Nanobody design against a HIT family protein

A lone glutamate, set on a helix among leucines, is the most distinctive residue of this site: it is the only acidic side chain on a patch made mostly of hydrophobic residues and lysines. The target was a HIT family protein from the Bacteroidota/Chlorobiota group, and the binder was a 123-residue nanobody (VHH). All structures and binding outcomes here were predicted by a model rather than measured.

Target sequence: MKKEDCIFCNIESGAIILNNEMGFVIKDKYPQSKGHLLIIPNDHYENYFDLPEDIRNSLWDLADKAKLLCDSELSPPGYNININNGRSAGQIVMHAHIHLIPRYAK

Starting nanobody: QVQLVESGGGVVQPGRSLRLSCAASGFTIGTYHMGWYRQAPGKQRELVASIGVLGGETNYADSVKGRFTISRDNSKNTMYLQMNSLKPEDTAVYYCARLELNFRRGIPTPDYWGQGTQVTVSS

Structure prediction before any mutation:
Amino acid sequence: MKKEDCIFCNIESGAIILNNEMGFVIKDKYPQSKGHLLIIPNDHYENYFDLPEDIRNSLWDLADKAKLLCDSELSPPGYNININNGRSAGQIVMHAHIHLIPRYAK
Amino acid sequence: QVQLVESGGGVVQPGRSLRLSCAASGFTIGTYHMGWYRQAPGKQRELVASIGVLGGETNYADSVKGRFTISRDNSKNTMYLQMNSLKPEDTAVYYCARLELNFRRGIPTPDYWGQGTQVTVSS
Repeated sequence: MKKEDCIFCNIESGAIILNNEMGFVIKDKYPQSKGHLLIIPNDHYENYFDLPEDIRNSLWDLADKAKLLCDSELSPPGYNININNGRSAGQIVMHAHIHLIPRYAK
Repeated sequence: QVQLVESGGGVVQPGRSLRLSCAASGFTIGTYHMGWYRQAPGKQRELVASIGVLGGETNYADSVKGRFTISRDNSKNTMYLQMNSLKPEDTAVYYCARLELNFRRGIPTPDYWGQGTQVTVSS
């Protein structure tokens, strides 16, 4: 189900780097690091915990592929995976998404 | 339908320049690894240059490093190969290719090819 005023429901196809049946990957518009990616379900759910199991599993399959892409291009020594659930946790776009954040040596 | 169409080949003298273009259709060029390959008579097709999607990382064969530059213009859905200081050994058919990440190997490999454009460097 799509929501008309949600930016993640209305992503231009030219921004999509990877996708599968149930989700897609884009670059974060305000990246915390080089290669910061977002893994996003096609359907509008506000909270990660509201995702059906099949959609949830599909997003982790995409996250694995996104990590391989970052390895191939950037070879970061580490990653953060972050999910903000609710405004009090720093969620700004109220459509569930997984952050994949490459981290480089200090 | 995925299509890749090369252009810009021709006959040039040593030391001159050519710019090859690869017009893509059926997909968005900025979301895939892309590459230029070449095949000289009697030789196997070899990677010349490639370009990634995240940081614009480029890779070049040693034989062309410093002389060739790969780039793309996402607004035109087109990839380019600027070939400077051309040598007779650069004579080949040049192919653009879309590269896909091979999840078993983690290395981008070609999944679609253009038809090729001839580059001939001779006096």

Numbering runs sequentially along each chain, with no antibody scheme. Edited positions belong to the nanobody, and the residues they touched belong to the target. Each mutant was built on and compared with the incumbent, the best design so far. The first incumbent was the starting nanobody, which the model could not place reliably on the target.

1. The edits were E to Y at position 57 in CDR2 and P to W at position 108 in CDR3, neither old residue having a dependable contact. The predicted effect was large and positive, and this mutant became the incumbent. Y57 lay against E73, while W108 covered L69 and S72 and hydrogen bonded to S72. The rings probably supplied surface to bury against the helix, though their contributions could not be separated.

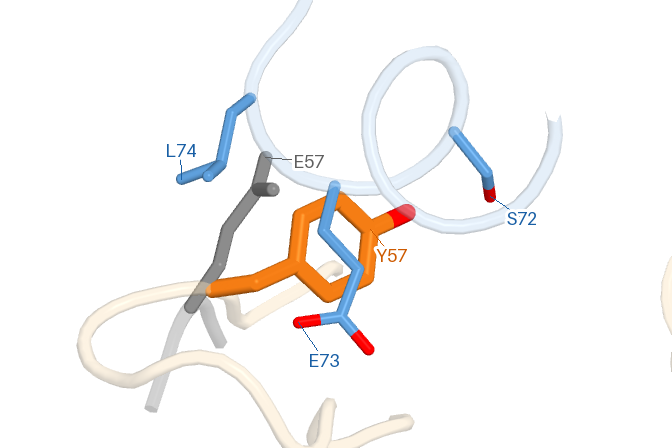
E to Y at position 57, with the old side chain in gray, the new one in orange, and target S72, E73 and L74 in blue. Dashes in these pictures mark polar contacts in a single prediction; the text goes by what most predictions agree on, which may be fewer bonds.

2. F to K at position 103 in CDR3 replaced a ring that rested on K65 and L68. Computed binding went down sharply. No reliable pose remained, plausibly because a positive charge suited neither the leucine nor the target's own lysine.

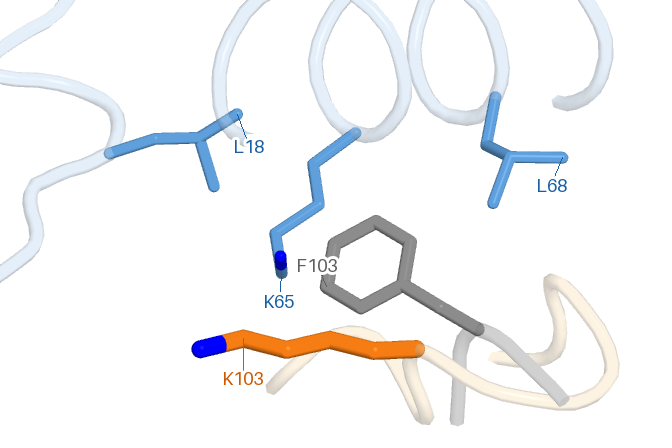
F to K at position 103, with target L18, K65 and L68.

3. This mutant combined T to V at position 31 in CDR1, Y to N at position 57 and F to L at position 103. T31 had touched A15 and I16, Y57 had met E73, and F103 had covered K65 and L68. It scored below the incumbent. V31 added I17 and L103 kept the ring's partners, but N57 only grazed E73. Hydrogen bonds from nanobody H33 to E73 and from the nanobody's G55 backbone to K34 also vanished, and these losses may have outweighed the added packing.

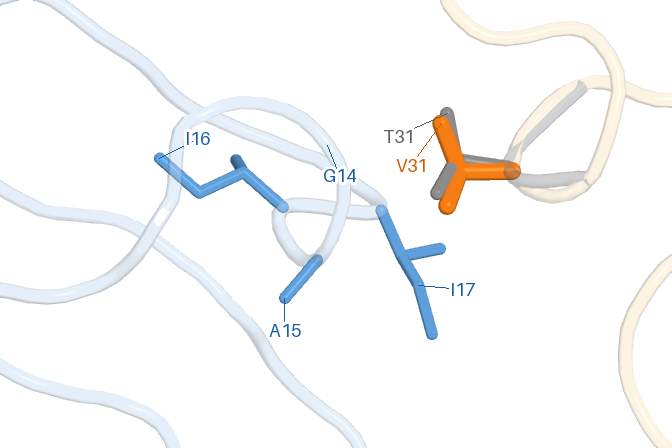
T to V at position 31, with target G14, A15, I16 and I17.

4. G to D at position 55 in CDR2 came with Y to K at position 57 and F to V at position 103. The G55 backbone had bonded to K34, with Y57 on E73 and F103 on K65 and L68. The combination underperformed in silico. D55 formed a salt bridge with K34, and K57 and V103 retained the old partners, but nanobody H33 lost its bond to E73. The new charge pair perhaps could not repay the loss of that bond and both rings.

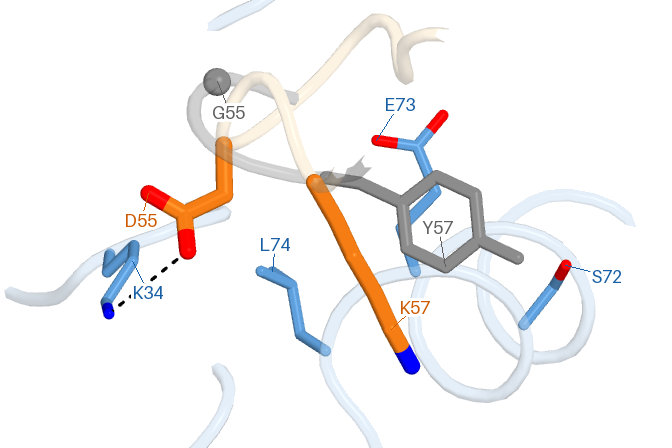
G to D at position 55 and Y to K at position 57, with target K34, S72, E73 and L74.

5. The edits were L to R at position 54 in CDR2 and L to W at position 101 in CDR3. L54 had nestled among L69, C70, E73 and L74, its backbone bonded to E73, while L101 had touched L68. The predicted effect was strongly negative. The model could no longer place the nanobody with confidence. A charge in a largely hydrophobic recess was a likely cause, although the bulky tryptophan could also have interfered.

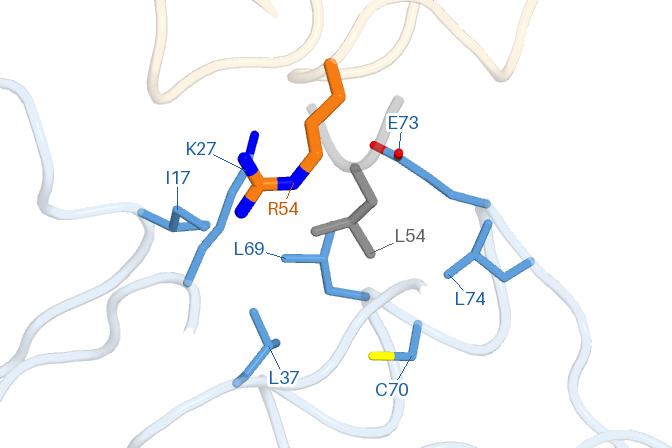
L to R at position 54, overlaid on the incumbent's pose, with target L69, C70, E73 and L74.

6. G to H at position 52 in CDR2 added a side chain where glycine had only brushed E73. The mutant scored far below the incumbent. It had no dependable pose, suggesting that a rigid ring fitted poorly there.

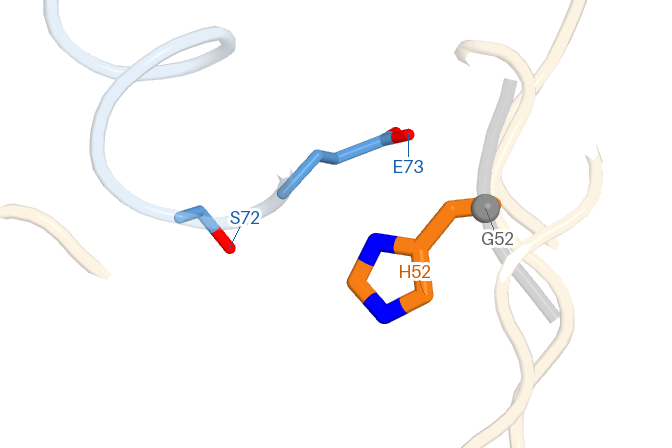
G to H at position 52, with target S72 and E73.

7. V to S at position 53 in CDR2 joined L to I at position 54 and F to I at position 103. V53 had touched L69 and made backbone hydrogen bonds to K27 and E73, L54 had filled the recess by C70 and L74, and F103 had covered K65 and L68. These edits were expected to reduce affinity. S53 traded L69 packing for another bond to E73, I54 added K27, and I103 kept the same partners. The contacts did not clearly explain the drop.

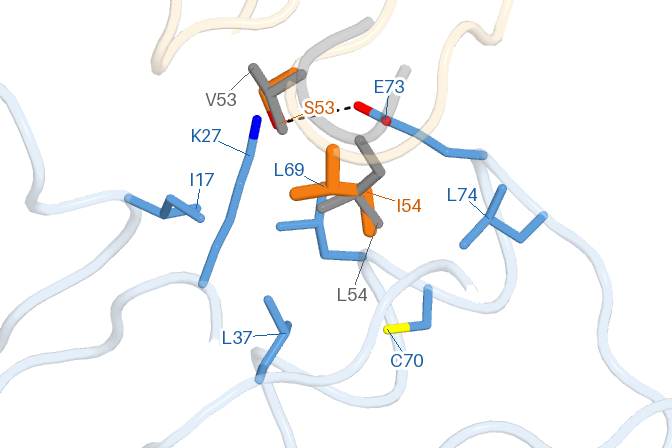
V to S at position 53 and L to I at position 54, with target K27, L69, C70, E73 and L74.

8. Both edits fell in CDR1: T to S at position 31 and H to R at position 33. T31 had leaned on A15 and I16, and H33 had touched and hydrogen bonded to E73. Computed binding went up, and both edits were carried forward. S31 bonded to the G14 backbone, R33 formed a salt bridge with E73, and nanobody F103 gained contact with L18. Arginine's dependable charge probably suited the glutamate, though serine may have shared the credit.

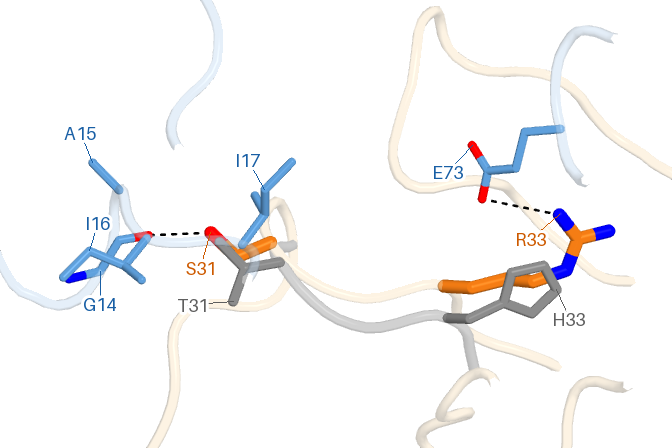
T to S at position 31 and H to R at position 33, with target G14, A15, I16 and E73.

9. G to K at position 52 replaced the glycine that skimmed E73. The mutant outperformed the incumbent in silico and took its place. K52 lay along E73 and hydrogen bonded to its backbone. Nanobody Y57 gained packing against K34 and L74, while L54 lost it against L69 and E73. A flexible lysine could presumably reach where histidine's ring had not fitted, although histidine had been tested before the CDR1 edits.

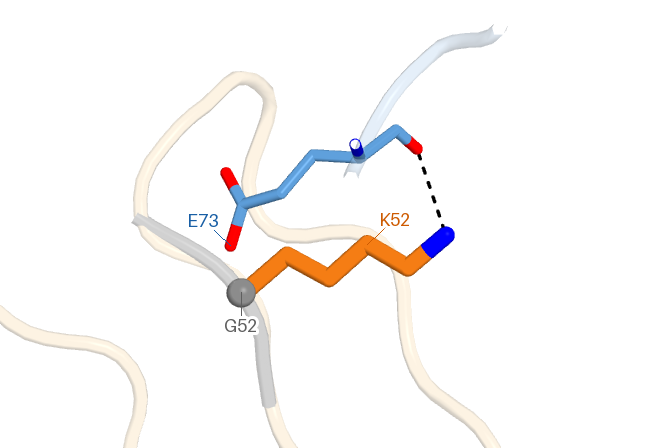
G to K at position 52, with target E73.

10. R to T at position 33 and K to D at position 52 changed the residues bonded to the side chain and backbone of E73, respectively. Computed binding fell steeply. No convincing pose emerged, probably because two positive charges had gone and an acid now faced the glutamate.

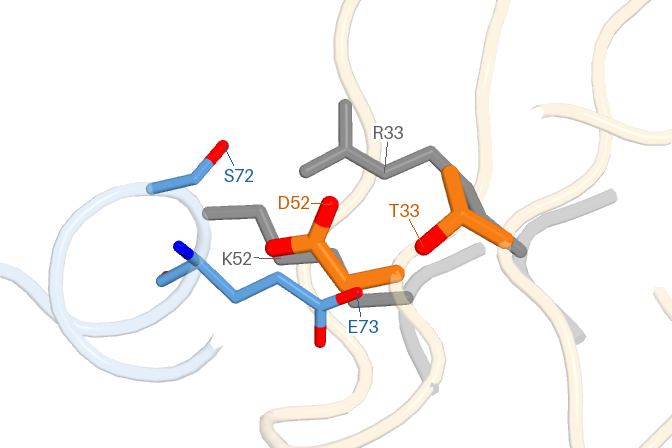
R to T at position 33 and K to D at position 52, with target S72 and E73.

11. The edits were V to F at position 53 and L to V at position 101. In this incumbent V53 rested on E73, with backbone bonds to K27 and E73, and L101 touched L69. The mutant scored far lower. F53 added I17 and L69, V101 stayed on L69, and nanobody T28 and R33 gained hydrogen bonds to G14 and S72, respectively. Meanwhile S31 lost its bond to G14, Y57 its packing against K34, and W108 its contact with E73. The larger ring may have shifted the loops, but these exchanges did not obviously account for so large a fall.

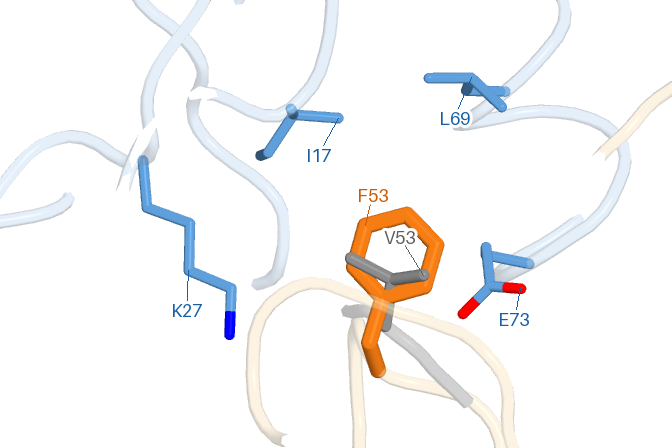
V to F at position 53, with target I17, K27, L69 and E73.

12. V to H at position 53 was paired with Y to M at position 57. The V53 backbone had linked K27 and E73, while Y57 had hydrogen bonded to K34 and lain against K34 and L74. The pair was expected to reduce affinity greatly. The pose became uncertain, possibly through crowding at 53, loss of the tyrosine's bond, or both.

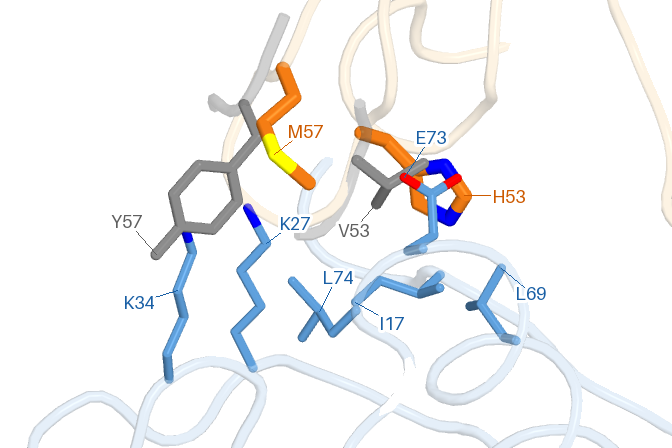
V to H at position 53 and Y to M at position 57, with target K27, K34, E73 and L74.

13. F to K at position 103 was tried on the newer incumbent, where the ring touched L18 as well as K65 and L68. The predicted effect was large and negative. Again the nanobody could not be placed, suggesting that the added bonds to E73 had not made this hydrophobic contact dispensable.

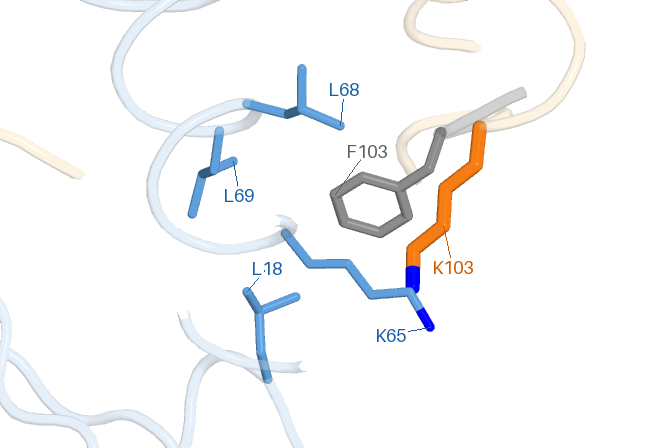
F to K at position 103, overlaid on the incumbent's pose, with target L18, K65, L68 and L69.

14. This mutant carried S to Y at position 31 and V to D at position 53. S31 had bonded to the G14 backbone, and V53 had sat against E73 with backbone bonds to it and K27. It underperformed badly in silico, leaving no trustworthy pose. Tyrosine may have been too large, and aspartate may have been repelled by E73.

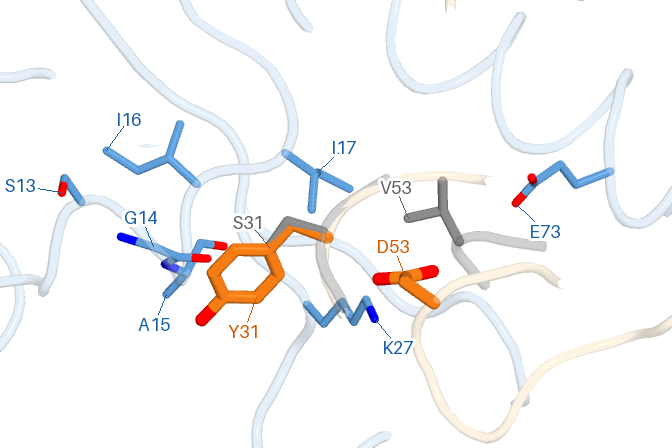
S to Y at position 31 and V to D at position 53, overlaid on the incumbent's pose, with target G14, K27 and E73.

15. R to H at position 33 restored the starting residue where arginine had packed and paired with E73. Computed binding dropped a long way, and the pose was no longer reliable. This single edit pointed to the salt bridge as important. Histidine had supported a pose alongside the nanobody's earlier T31 and G52, so the need for arginine apparently depended on its surroundings.

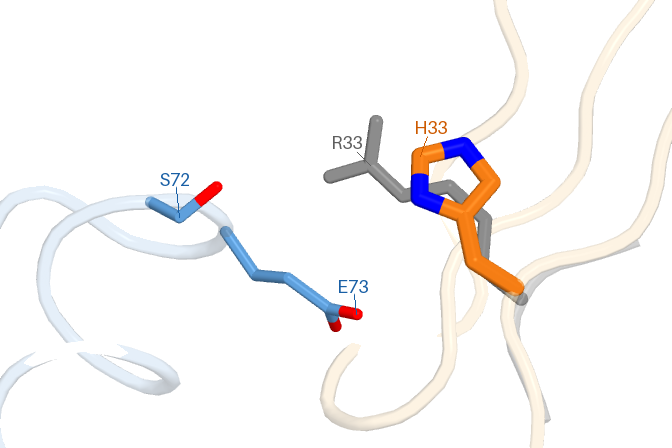
R to H at position 33, with target S72 and E73.

16. The edits were Y to H at position 57 and W to Y at position 108. Y57 had engaged K34 and L74, and W108 had spanned L69, S72 and E73 with a hydrogen bond to S72. The mutant scored far below the incumbent and lacked a settled pose. The smaller rings probably covered less surface, but neither edit was tested alone.

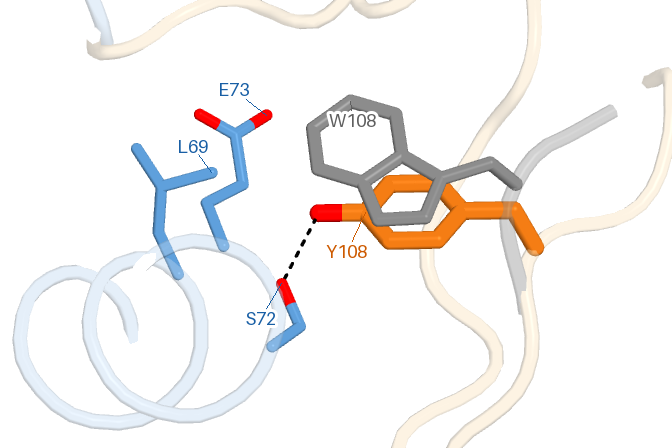
W to Y at position 108, with target L69, S72 and E73.

17. G to Y at position 30 in CDR1 came with G to D at position 55 and N to R at position 102 in CDR3. The G30 backbone had bonded to K27, while G55 and N102 had no consistent partners in this incumbent. The edits were expected to enhance affinity, and all were kept. Y30 retained the backbone bond and laid its side chain against K27, D55 touched K34 and L74, and R102 found no lasting contact. Nanobody L54 gained packing against L37, L69 and E73, as Y57 lost it against K34 and L74. Filling space beside the lysines plausibly helped, though D55 had also appeared in the lower-scoring mutant 4.

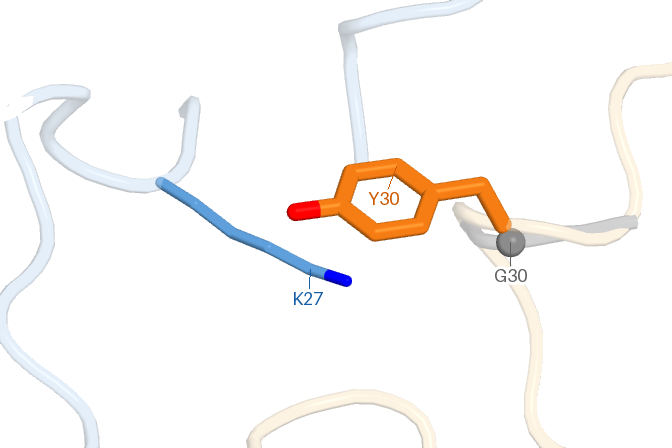
G to Y at position 30, with target K27.

18. Y to G at position 30, K to G at position 52 and D to G at position 55 replaced side chains that touched K27, E73, and K34 with L74, respectively. The predicted effect was negative. G30 kept only the backbone bond, G52 scarcely reached E73, G55 had no stable partner, and nanobody L54 lost L37. Framework R72 of the nanobody no longer sat near the like-charged target K27, but that relief apparently did not offset the lost contacts.

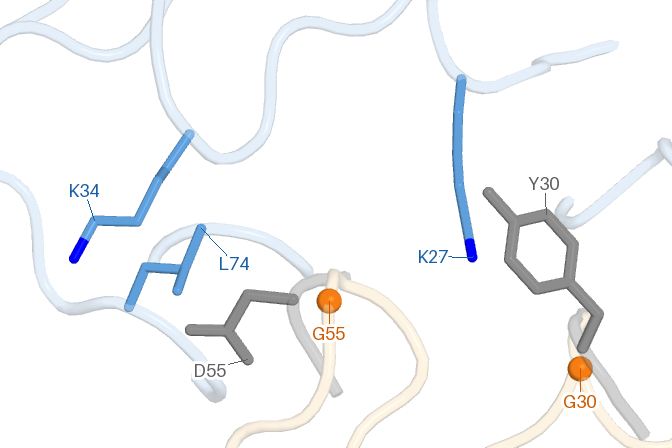
Y to G at position 30 and D to G at position 55, with target K27, K34 and L74.

The best design overall was mutant 17, which scored far above the start and had a confidently predicted interface. It carried Y30, S31, R33, K52, D55, Y57, R102 and W108.

Final nanobody: QVQLVESGGGVVQPGRSLRLSCAASGFTIYSYRMGWYRQAPGKQRELVASIKVLDGYTNYADSVKGRFTISRDNSKNTMYLQMNSLKPEDTAVYYCARLELRFRRGIWTPDYWGQGTQVTVSS

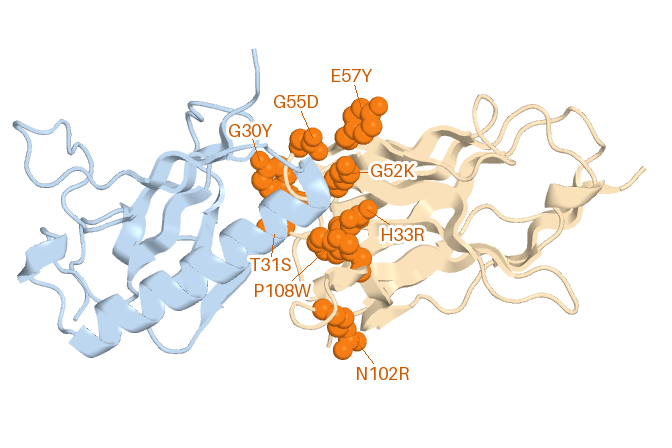
The final complex, with the target in pale blue, the nanobody in pale orange, and side chains that differ from the start as orange spheres.

The predictions favored a binder that surrounded target E73, with arginine at 33 for a salt bridge, a flexible lysine at 52 to reach the glutamate's backbone, and backbone hydrogen bonds from 53 and 54. Around that center they favored hydrophobic packing: a compact valine at 53, leucine at 54 in the recess formed by target L37, L69, C70 and L74, leucine at 101 and tryptophan at 108 along the helix, and phenylalanine at 103 against target L18, K65 and L68. At the edges, the best design used a small hydrogen bond donor at 31 and side chains at 30 and 55 that lay against the target's lysines.

Only positions 33, 52 and 103 were tested by single edits, so the other preferences were less certain, especially Y57 and R102, which held no steady contact in the final model. The predictions argued against lysine at 103, histidine at 52, and giving up arginine at 33 once K52 was present. Combined edits also cautioned against acids facing E73, rings at 53, a charge at 54, and smaller side chains at 57, 103 and 108.